Sixteen substitutions in a nanobody against a MerR family regulator

The surface this binder covers is a compact patch of helices and the loops between them. It is rich in arginine and lysine, with a small greasy area in the middle. It belongs to a MerR family DNA-binding transcriptional regulator from Pseudonocardiaceae, and the sequence shown may be only one domain of it. The binder is a nanobody, a single antibody domain that reaches its target mostly through three loops, CDR1, CDR2 and CDR3. Every structure and every binding effect described here was computed, not measured, and would need experiments to confirm it.

Target sequence: MTERETLLVGTWAAARAIGVDPKTLRRWADAGLVTPADETLGGHLRWNVTDLRMQVQRIKAERRAYRRAHD

Starting binder sequence: DVQLQESGGGSVQAGGSLTLSCTASGLTDSYVPMGWYRQAPGKERELIATIRLGGTTKYKDSVQGRFIITRDNTGDNTKSTVTLQMNRLKPEDTAVYYCNTLDFETADQTWGQGTRVTVSS

Computed backbone of the complex, before any changes:
Amino acid sequence: MTERETLLVGTWAAARAIGVDPKTLRRWADAGLVTPADETLGGHLRWNVTDLRMQVQRIKAERRAYRRAHD
Amino acid sequence: DVQLQESGGGSVQAGGSLTLSCTASGLTDSYVPMGWYRQAPGKERELIATIRLGGTTKYKDSVQGRFIITRDNTGDNTKSTVTLQMNRLKPEDTAVYYCNTLDFETADQTWGQGTRVTVSS
């Protein structure tokens, strides 16, 4: 695995890296839209930013495909 | 405005089954992830199952294999119905079950009023 793939960050840093509010990222995680890479024993979420970007892009693509099929 | 209405709660003996239903109305964007949460007495509300428009589901480990979430969207309709089939119920499943939606762009959440499930030994 590359160093980039093993580097985990907290929710604030992950949200900043993908350009959303930290509350938004937490709500996405709570709703199961995105999956963190790990969670500490204290309940703090750990993120791989590259993986998170891929998850968000997949959701955006699904939304666009759905809207085009129904417009 | 989006409104959610849950139904199907009730009392059942351990090992039994129940089917919960949630109808979302007033949707302006049919692509809205929906999910089920539950809150047991004295505990925090917890996510137990979600379903996305593409059909992808996710379950909390404690219900995996026993609960099945399904979704029926009507074509041009502002309504969507999500069903939670609960099998092999345990007393630990006793809770108020809530339906939820999340707007992806705004992160706004909408909650139902809840439906009570009681599982007796």
């Amino acid at each position: 695995m590359t160093e980039r793939e093993t580097l985990l960050v907290g929710t604030w840093a992950a949200a900043r890296a993908i350009g959303v509010d930290p509350k938004t990222l937490r709500r996405w995680a709570d709703a199961g839209l995105v999956t963190p890479a790990d969670e500490t024993l204290g309940g703090h979420l750990r993120w791989n930013v590259t993986d998170l970007r891929m998850q968000v892009q997949r959701i955006k693509a699904e939304r666009r495909a759905y809207r085009r099929a129904h417009d | 405005d989006v409104q959610l209405q849950e139904s199907g709660g009730g009392s059942v003996q351990a090992g039994g089954s129940l089917t919960l239903s949630c109808t979302a109305s007033g949707l302006t964007d049919s692509y809205v992830p929906m999910g089920w949460y539950r809150q047991a007495p004295g505990k925090e509300r917890e996510l137990i199952a979600t379903i996305r428009l593409g059909g992808t589901t996710k379950y909390k480990d404690s219900v995996q294999g026993r609960f099945i979430i399904t979704r029926d969207n009507t074509g041009d309709n502002t309504k969507s119905t999500v069903t939670l089939q609960m099998n092999r119920l345990k007393p630990e499943d006793t809770a108020v079950y809530y339906c939820n939606t999340l707007d992806f762009e705004t992160a706004d959440q909408t909650w139902g009023q809840g439906t009570r499930v009681t599982v007796s030994s």

Residues are numbered sequentially along each chain. On the target, the greasy area includes A31, L33 and I59, the basic residues include R27, K60 and R63, and E62 and Y66 lie toward one side. The starting design was the first reference. Its modelled placement on the target was too uncertain to trust, so its contacts could not be read. Each variant carried one substitution and was compared with the reference of the moment.

1. The first substitution was R52→K, in CDR2 of the binder. What R52 touched could not be said. Carrying R52→K, the binder was predicted to bind like the reference, which stayed in place. The contacts of K52 were equally unclear. Both side chains are long and positively charged, so the swap probably changed little that mattered.

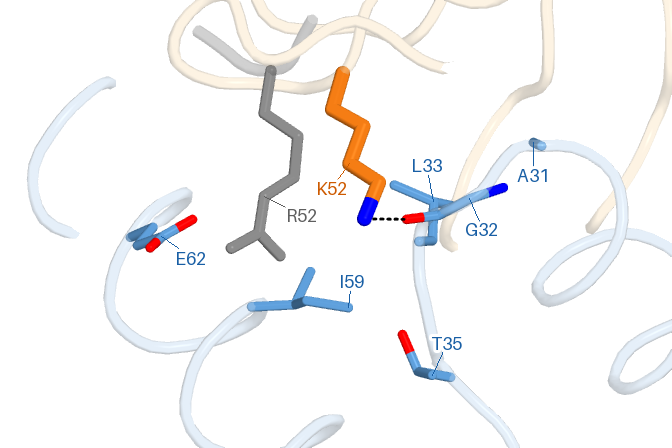
Close-up of R52→K in the binder, with the old side chain in gray, the new one in orange and target residues A31, G32, L33, T35, I59 and E62 in blue. Throughout, dashed lines are the polar contacts of just the one model drawn; the text follows the consensus of the predictions, so the two can differ.

2. Next came D29→E, in CDR1. The contacts of D29 were not dependable in the reference model. For the D29→E variant, the predicted binding affinity held steady, and the reference was kept. E29 had no readable contacts either. Glutamate keeps the negative charge of aspartate and adds only a little length, which may be why nothing moved.

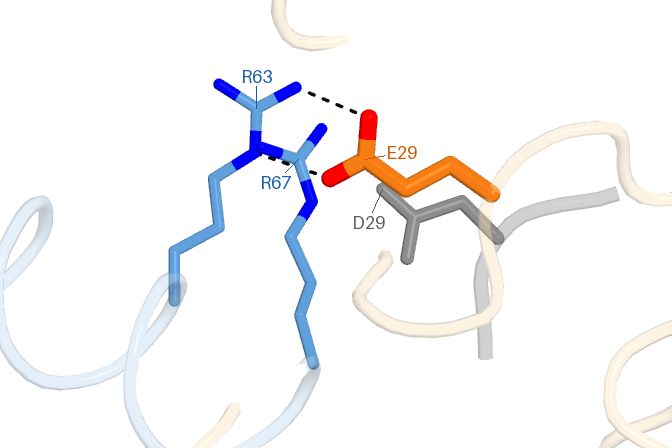
Close-up of D29→E in the binder, with target residues R63 and R67.

3. The next variant carried S30→T, one position along in CDR1. Again, the partners of S30 were unknown. In the event of S30→T, affinity for the target would probably stay put, so the reference did not change. T30 could not be placed with any certainty. Threonine keeps serine's hydroxyl and adds one methyl group, a small enough difference to fit the flat result.

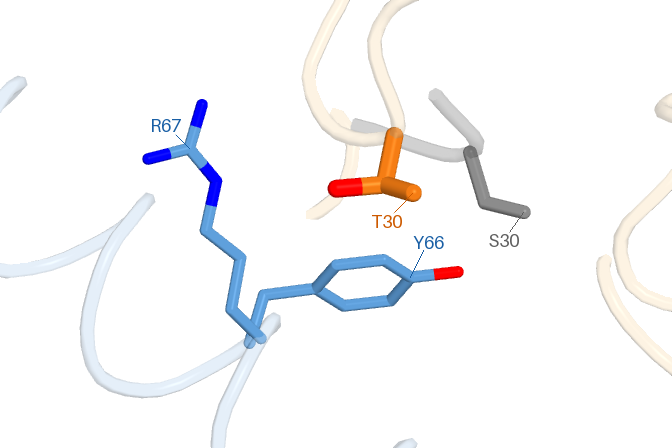
Close-up of S30→T in the binder, with target residues Y66 and R67.

4. F104→S was made in CDR3, replacing a large aromatic side chain with a small polar one. The reference model gave no reliable partners for F104. Status of F104→S: predicted affinity diminished versus the reference, which was retained. S104 had no trustworthy contacts. The likely reason is the loss of a broad greasy surface that serine cannot replace, though the contacts could not confirm it.

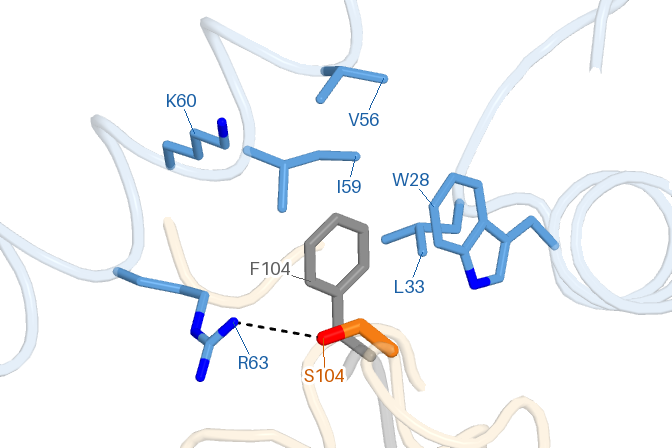
Close-up of F104→S in the binder, with target residues W28, L33, V56, I59, K60 and R63.

5. T50→N was in CDR2. T50 had no contacts that could be read. Summary line: T50→N and predicted binding to the target. Direction: none. The reference stood. In this variant's model, the side chain of N50 formed a hydrogen bond to the backbone of the target's A31. One added polar contact was apparently not enough to shift the prediction, perhaps because it only replaced contacts with water.

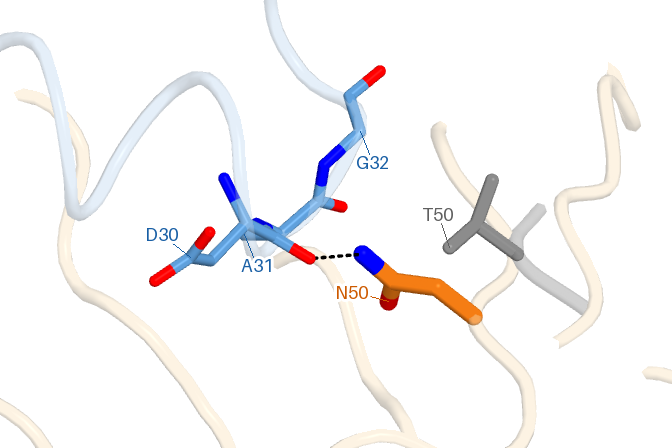
Close-up of T50→N in the binder, with target residues D30, A31 and G32.

6. A107→Y put a large aromatic ring where CDR3 had a single methyl group. The surroundings of A107 were not resolved in the reference. With A107→Y introduced, the predicted affinity of the binder for the target fell, and the variant was set aside. Y107 had no dependable contacts. Bulk is the simplest suspect: a tyrosine may need more room than this position offers.

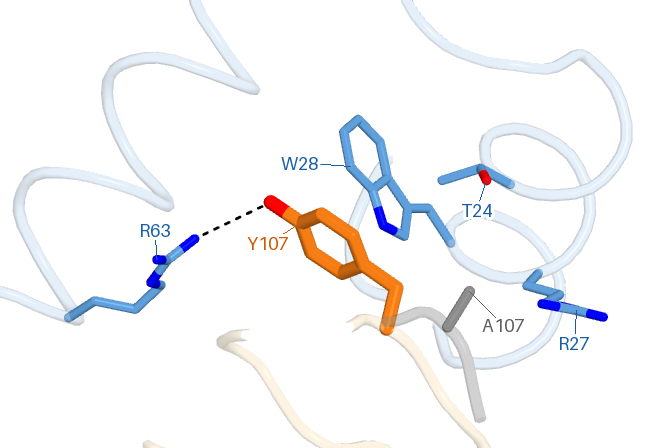
Close-up of A107→Y in the binder, with target residues T24, R27, W28 and R63.

7. L53→F, in CDR2, exchanged one greasy side chain for a larger, aromatic one. L53 had no readable partners at this stage. Carrying L53→F, the binder was predicted to bind about as well as the reference, which remained. F53 was modelled against I59, E62, R63 and Y66 of the target. Both side chains are hydrophobic, so the ring may simply have done much the same job as leucine.

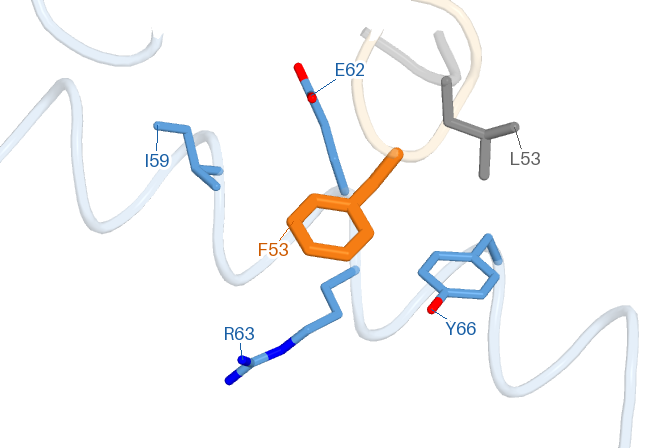
Close-up of L53→F in the binder, with target residues I59, E62, R63 and Y66.

8. S30→F returned to position 30 in CDR1, this time with a large aromatic side chain. The contacts of S30 were still unknown. For the S30→F variant, the predicted binding affinity held steady, and the reference was unchanged. F30 settled on no clear partner. Since neither a methyl group nor a whole ring altered the prediction here, the side chain at position 30 probably lies where it has little to press against.

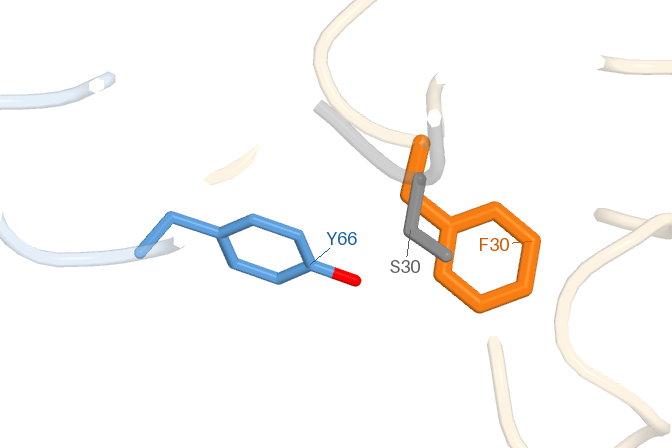
Close-up of S30→F in the binder, with target residue Y66.

9. D29→N returned to position 29, replacing the acid with its neutral amide. The contacts of D29 remained unreadable. In the event of D29→N, affinity for the target would probably increase, and this variant became the new reference. N29 was modelled with two hydrogen bonds to R63 of the target, one from its own backbone and one from its side chain to the backbone of R63, and it also lay against Y66. An uncharged amide may suit that backbone contact better than an acid, which would also fit the flat result for glutamate.

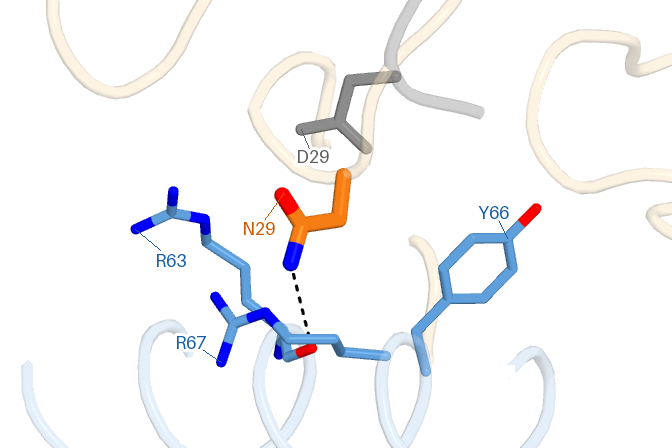
Close-up of D29→N in the binder, with target residues R63, Y66 and R67.

10. L53→I was made in this N29 background. Here L53 rested against Y66 of the target. Status of L53→I: predicted affinity diminished versus the reference, which was kept. I53 had no contacts that could be relied on. Isoleucine is as greasy as leucine and the same size, so the difference probably lies in its shape, which branches closer to the backbone.

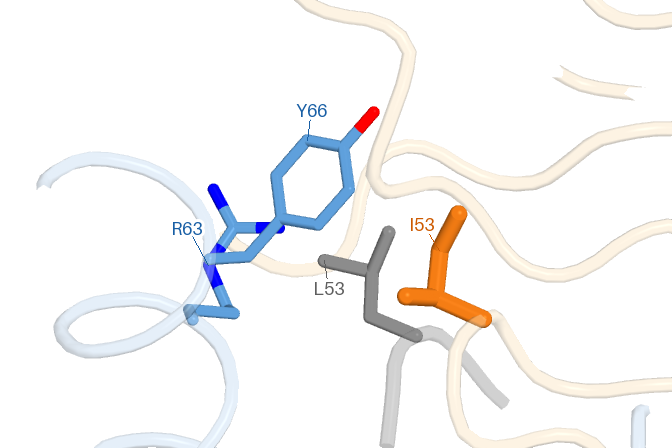
Close-up of L53→I in the binder, with target residues R63 and Y66.

11. V32→W enlarged a CDR1 side chain that touched L33, I59 and R63 of the target. Summary line: V32→W and predicted binding to the target. Direction: downward, and by a large margin. The reference stayed. The model no longer gave W32 a trustworthy position. Valine was already in contact with the greasy area, and tryptophan was probably too big for the same space.

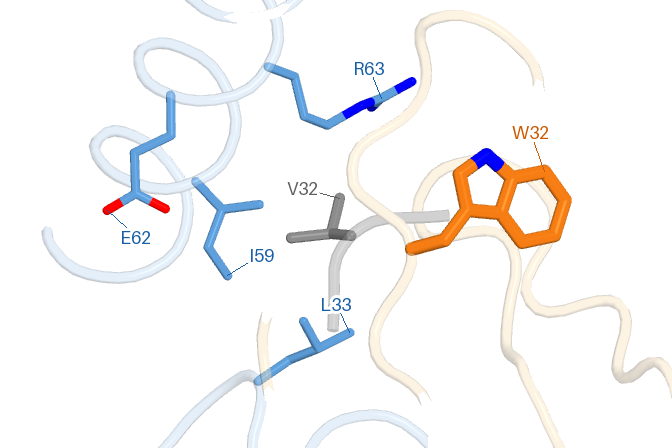
Close-up of V32→W in the binder, with target residues L33, I59, E62 and R63.

12. P33→L changed the neighboring CDR1 residue. The binder's P33 lay against the target's L33. With P33→L introduced, the predicted affinity of the binder for the target rose sharply, and the variant became the new reference. The binder's new L33 touched both A31 and L33 of the target, and the binder's L102 now reached the target's L33 as well. Three contacts disappeared: S30 with R63, R52 with E62, and E105 with R63. A longer, more flexible greasy side chain probably covered the hydrophobic area better, enough to outweigh those losses.

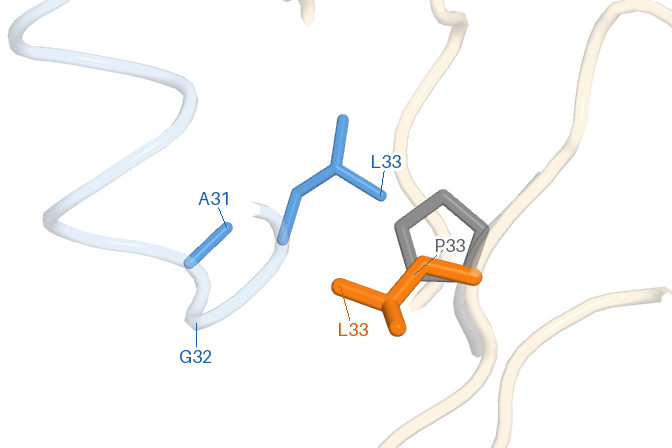
Close-up of P33→L in the binder, with target residues A31, G32 and L33.

13. T50→I replaced a polar CDR2 side chain with a greasy one. T50 made only slight contact with A31 and G32 of the target. Carrying T50→I, the binder was predicted to bind like the reference, which was retained. I50 rested on G32, but the binder's L102 lost its contacts with A31 and L33. The greasy contact gained may have been offset by those lost.

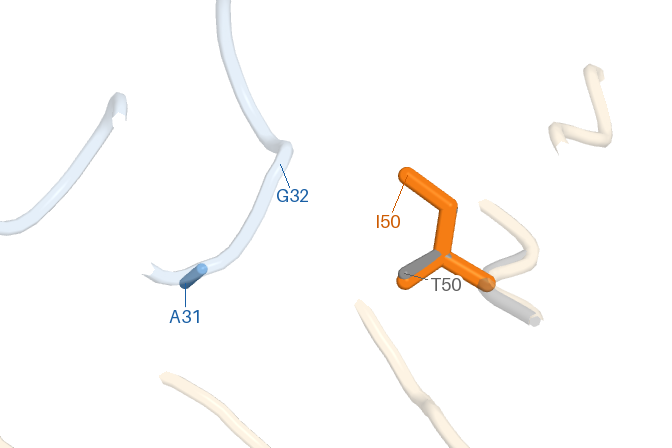
Close-up of T50→I in the binder, with target residues A31 and G32.

14. L102→N put a polar amide in CDR3 where a leucine had sat against A31 and L33 of the target. For the L102→N variant, the predicted binding affinity declined steeply, and the reference was kept. N102 only grazed the same two residues. Elsewhere, F104 lost K60 and D108 lost its salt bridge with R27, while S30, R52 and the binder's L33 each gained a contact. The likely cause is a polar group facing a greasy surface.

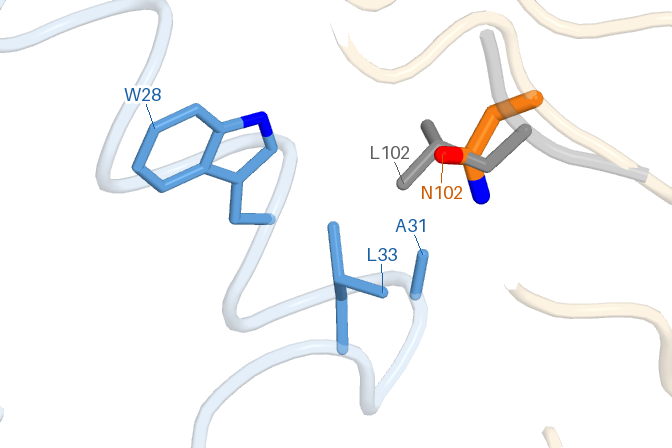
Close-up of L102→N in the binder, with target residues W28, A31 and L33.

15. Y31→V shortened a CDR1 side chain that had no lasting contact with the target. In the event of Y31→V, affinity for the target would probably increase, and this variant became the new reference. V31 had no lasting contact either. The contacts therefore do not explain the gain, and its cause remains open.

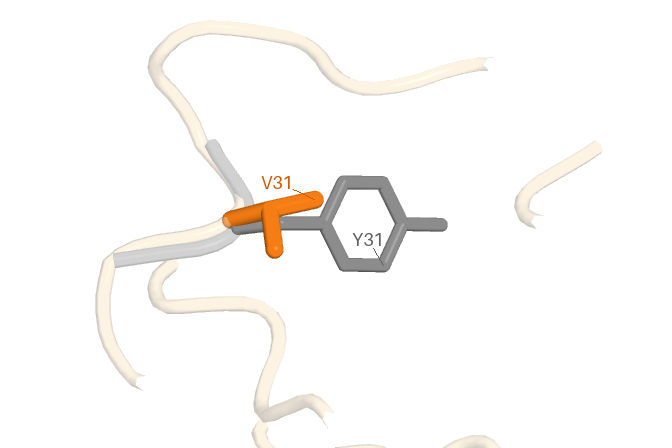
Close-up of Y31→V in the binder, with no target residue close enough to be drawn.

16. T50→I was made again, now in the V31 background. T50 brushed only A31 of the target. Status of T50→I: predicted affinity retained from the reference, which was not replaced. I50 again rested on G32, this time with no contacts lost elsewhere. Position 50 probably sits at the margin of the interface, where a change of side chain counts for little.

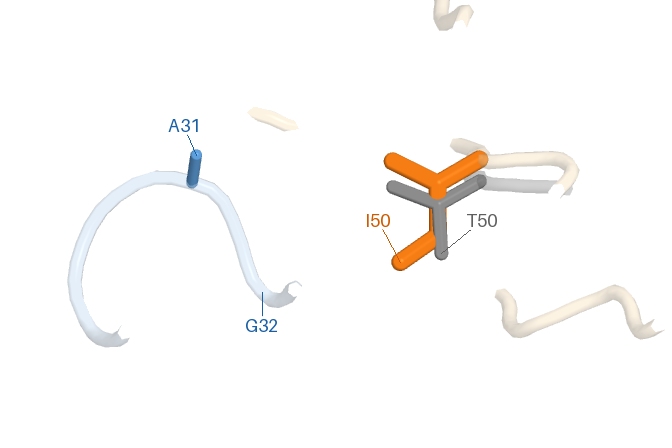
Close-up of T50→I in the binder, with target residues A31 and G32.

The overall best was therefore the starting design with three substitutions, D29→N, P33→L and Y31→V. It was predicted to bind far better than the start, and its placement on the target was now modelled with confidence.

Final binder sequence: DVQLQESGGGSVQAGGSLTLSCTASGLTNSVVLMGWYRQAPGKERELIATIRLGGTTKYKDSVQGRFIITRDNTGDNTKSTVTLQMNRLKPEDTAVYYCNTLDFETADQTWGQGTRVTVSS

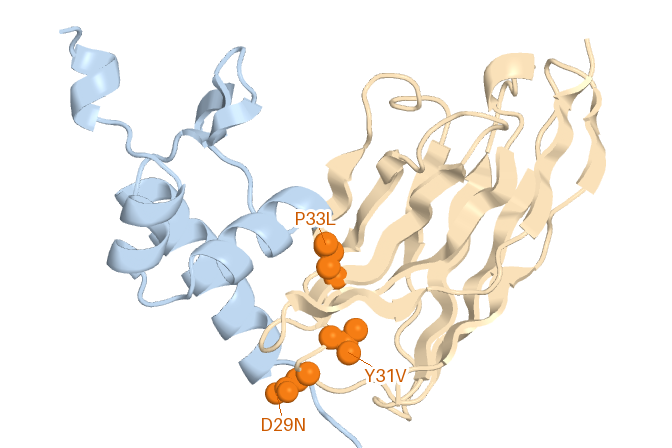
The whole final complex, with the target in pale blue, the binder in pale orange and the side chains that differ from the start as orange spheres.

What does this target want from a binder? The predictions favor greasy side chains over the target's A31 and L33. Leucine at binder positions 33 and 102 filled that role, and a polar residue at 102 was costly. Position 32, beside them, favored valine over the much larger tryptophan. At 104, an aromatic residue was favored over serine. In the final model, F104 spanned W28, L33, I59, K60 and R63.

Toward R63 and Y66, asparagine was favored at 29, where its side chain and backbone both formed hydrogen bonds. Leucine or phenylalanine served at 53, but isoleucine did not. Near R27, position 107 favored a small residue over tyrosine.

The target's charged residues were met by opposite charges: E105 with R63, D108 with R27, and R52 with E62. The two acids were never substituted, so their value is inferred from the model alone. Lysine did as well as arginine at 52, but that was tried before the placement was clear.

Positions 30 and 50 tolerated every change tried and offered no gain. Valine at 31 was favored for reasons the contacts do not show. The main things to avoid are polar groups against the greasy area and oversized side chains at 32 and 107.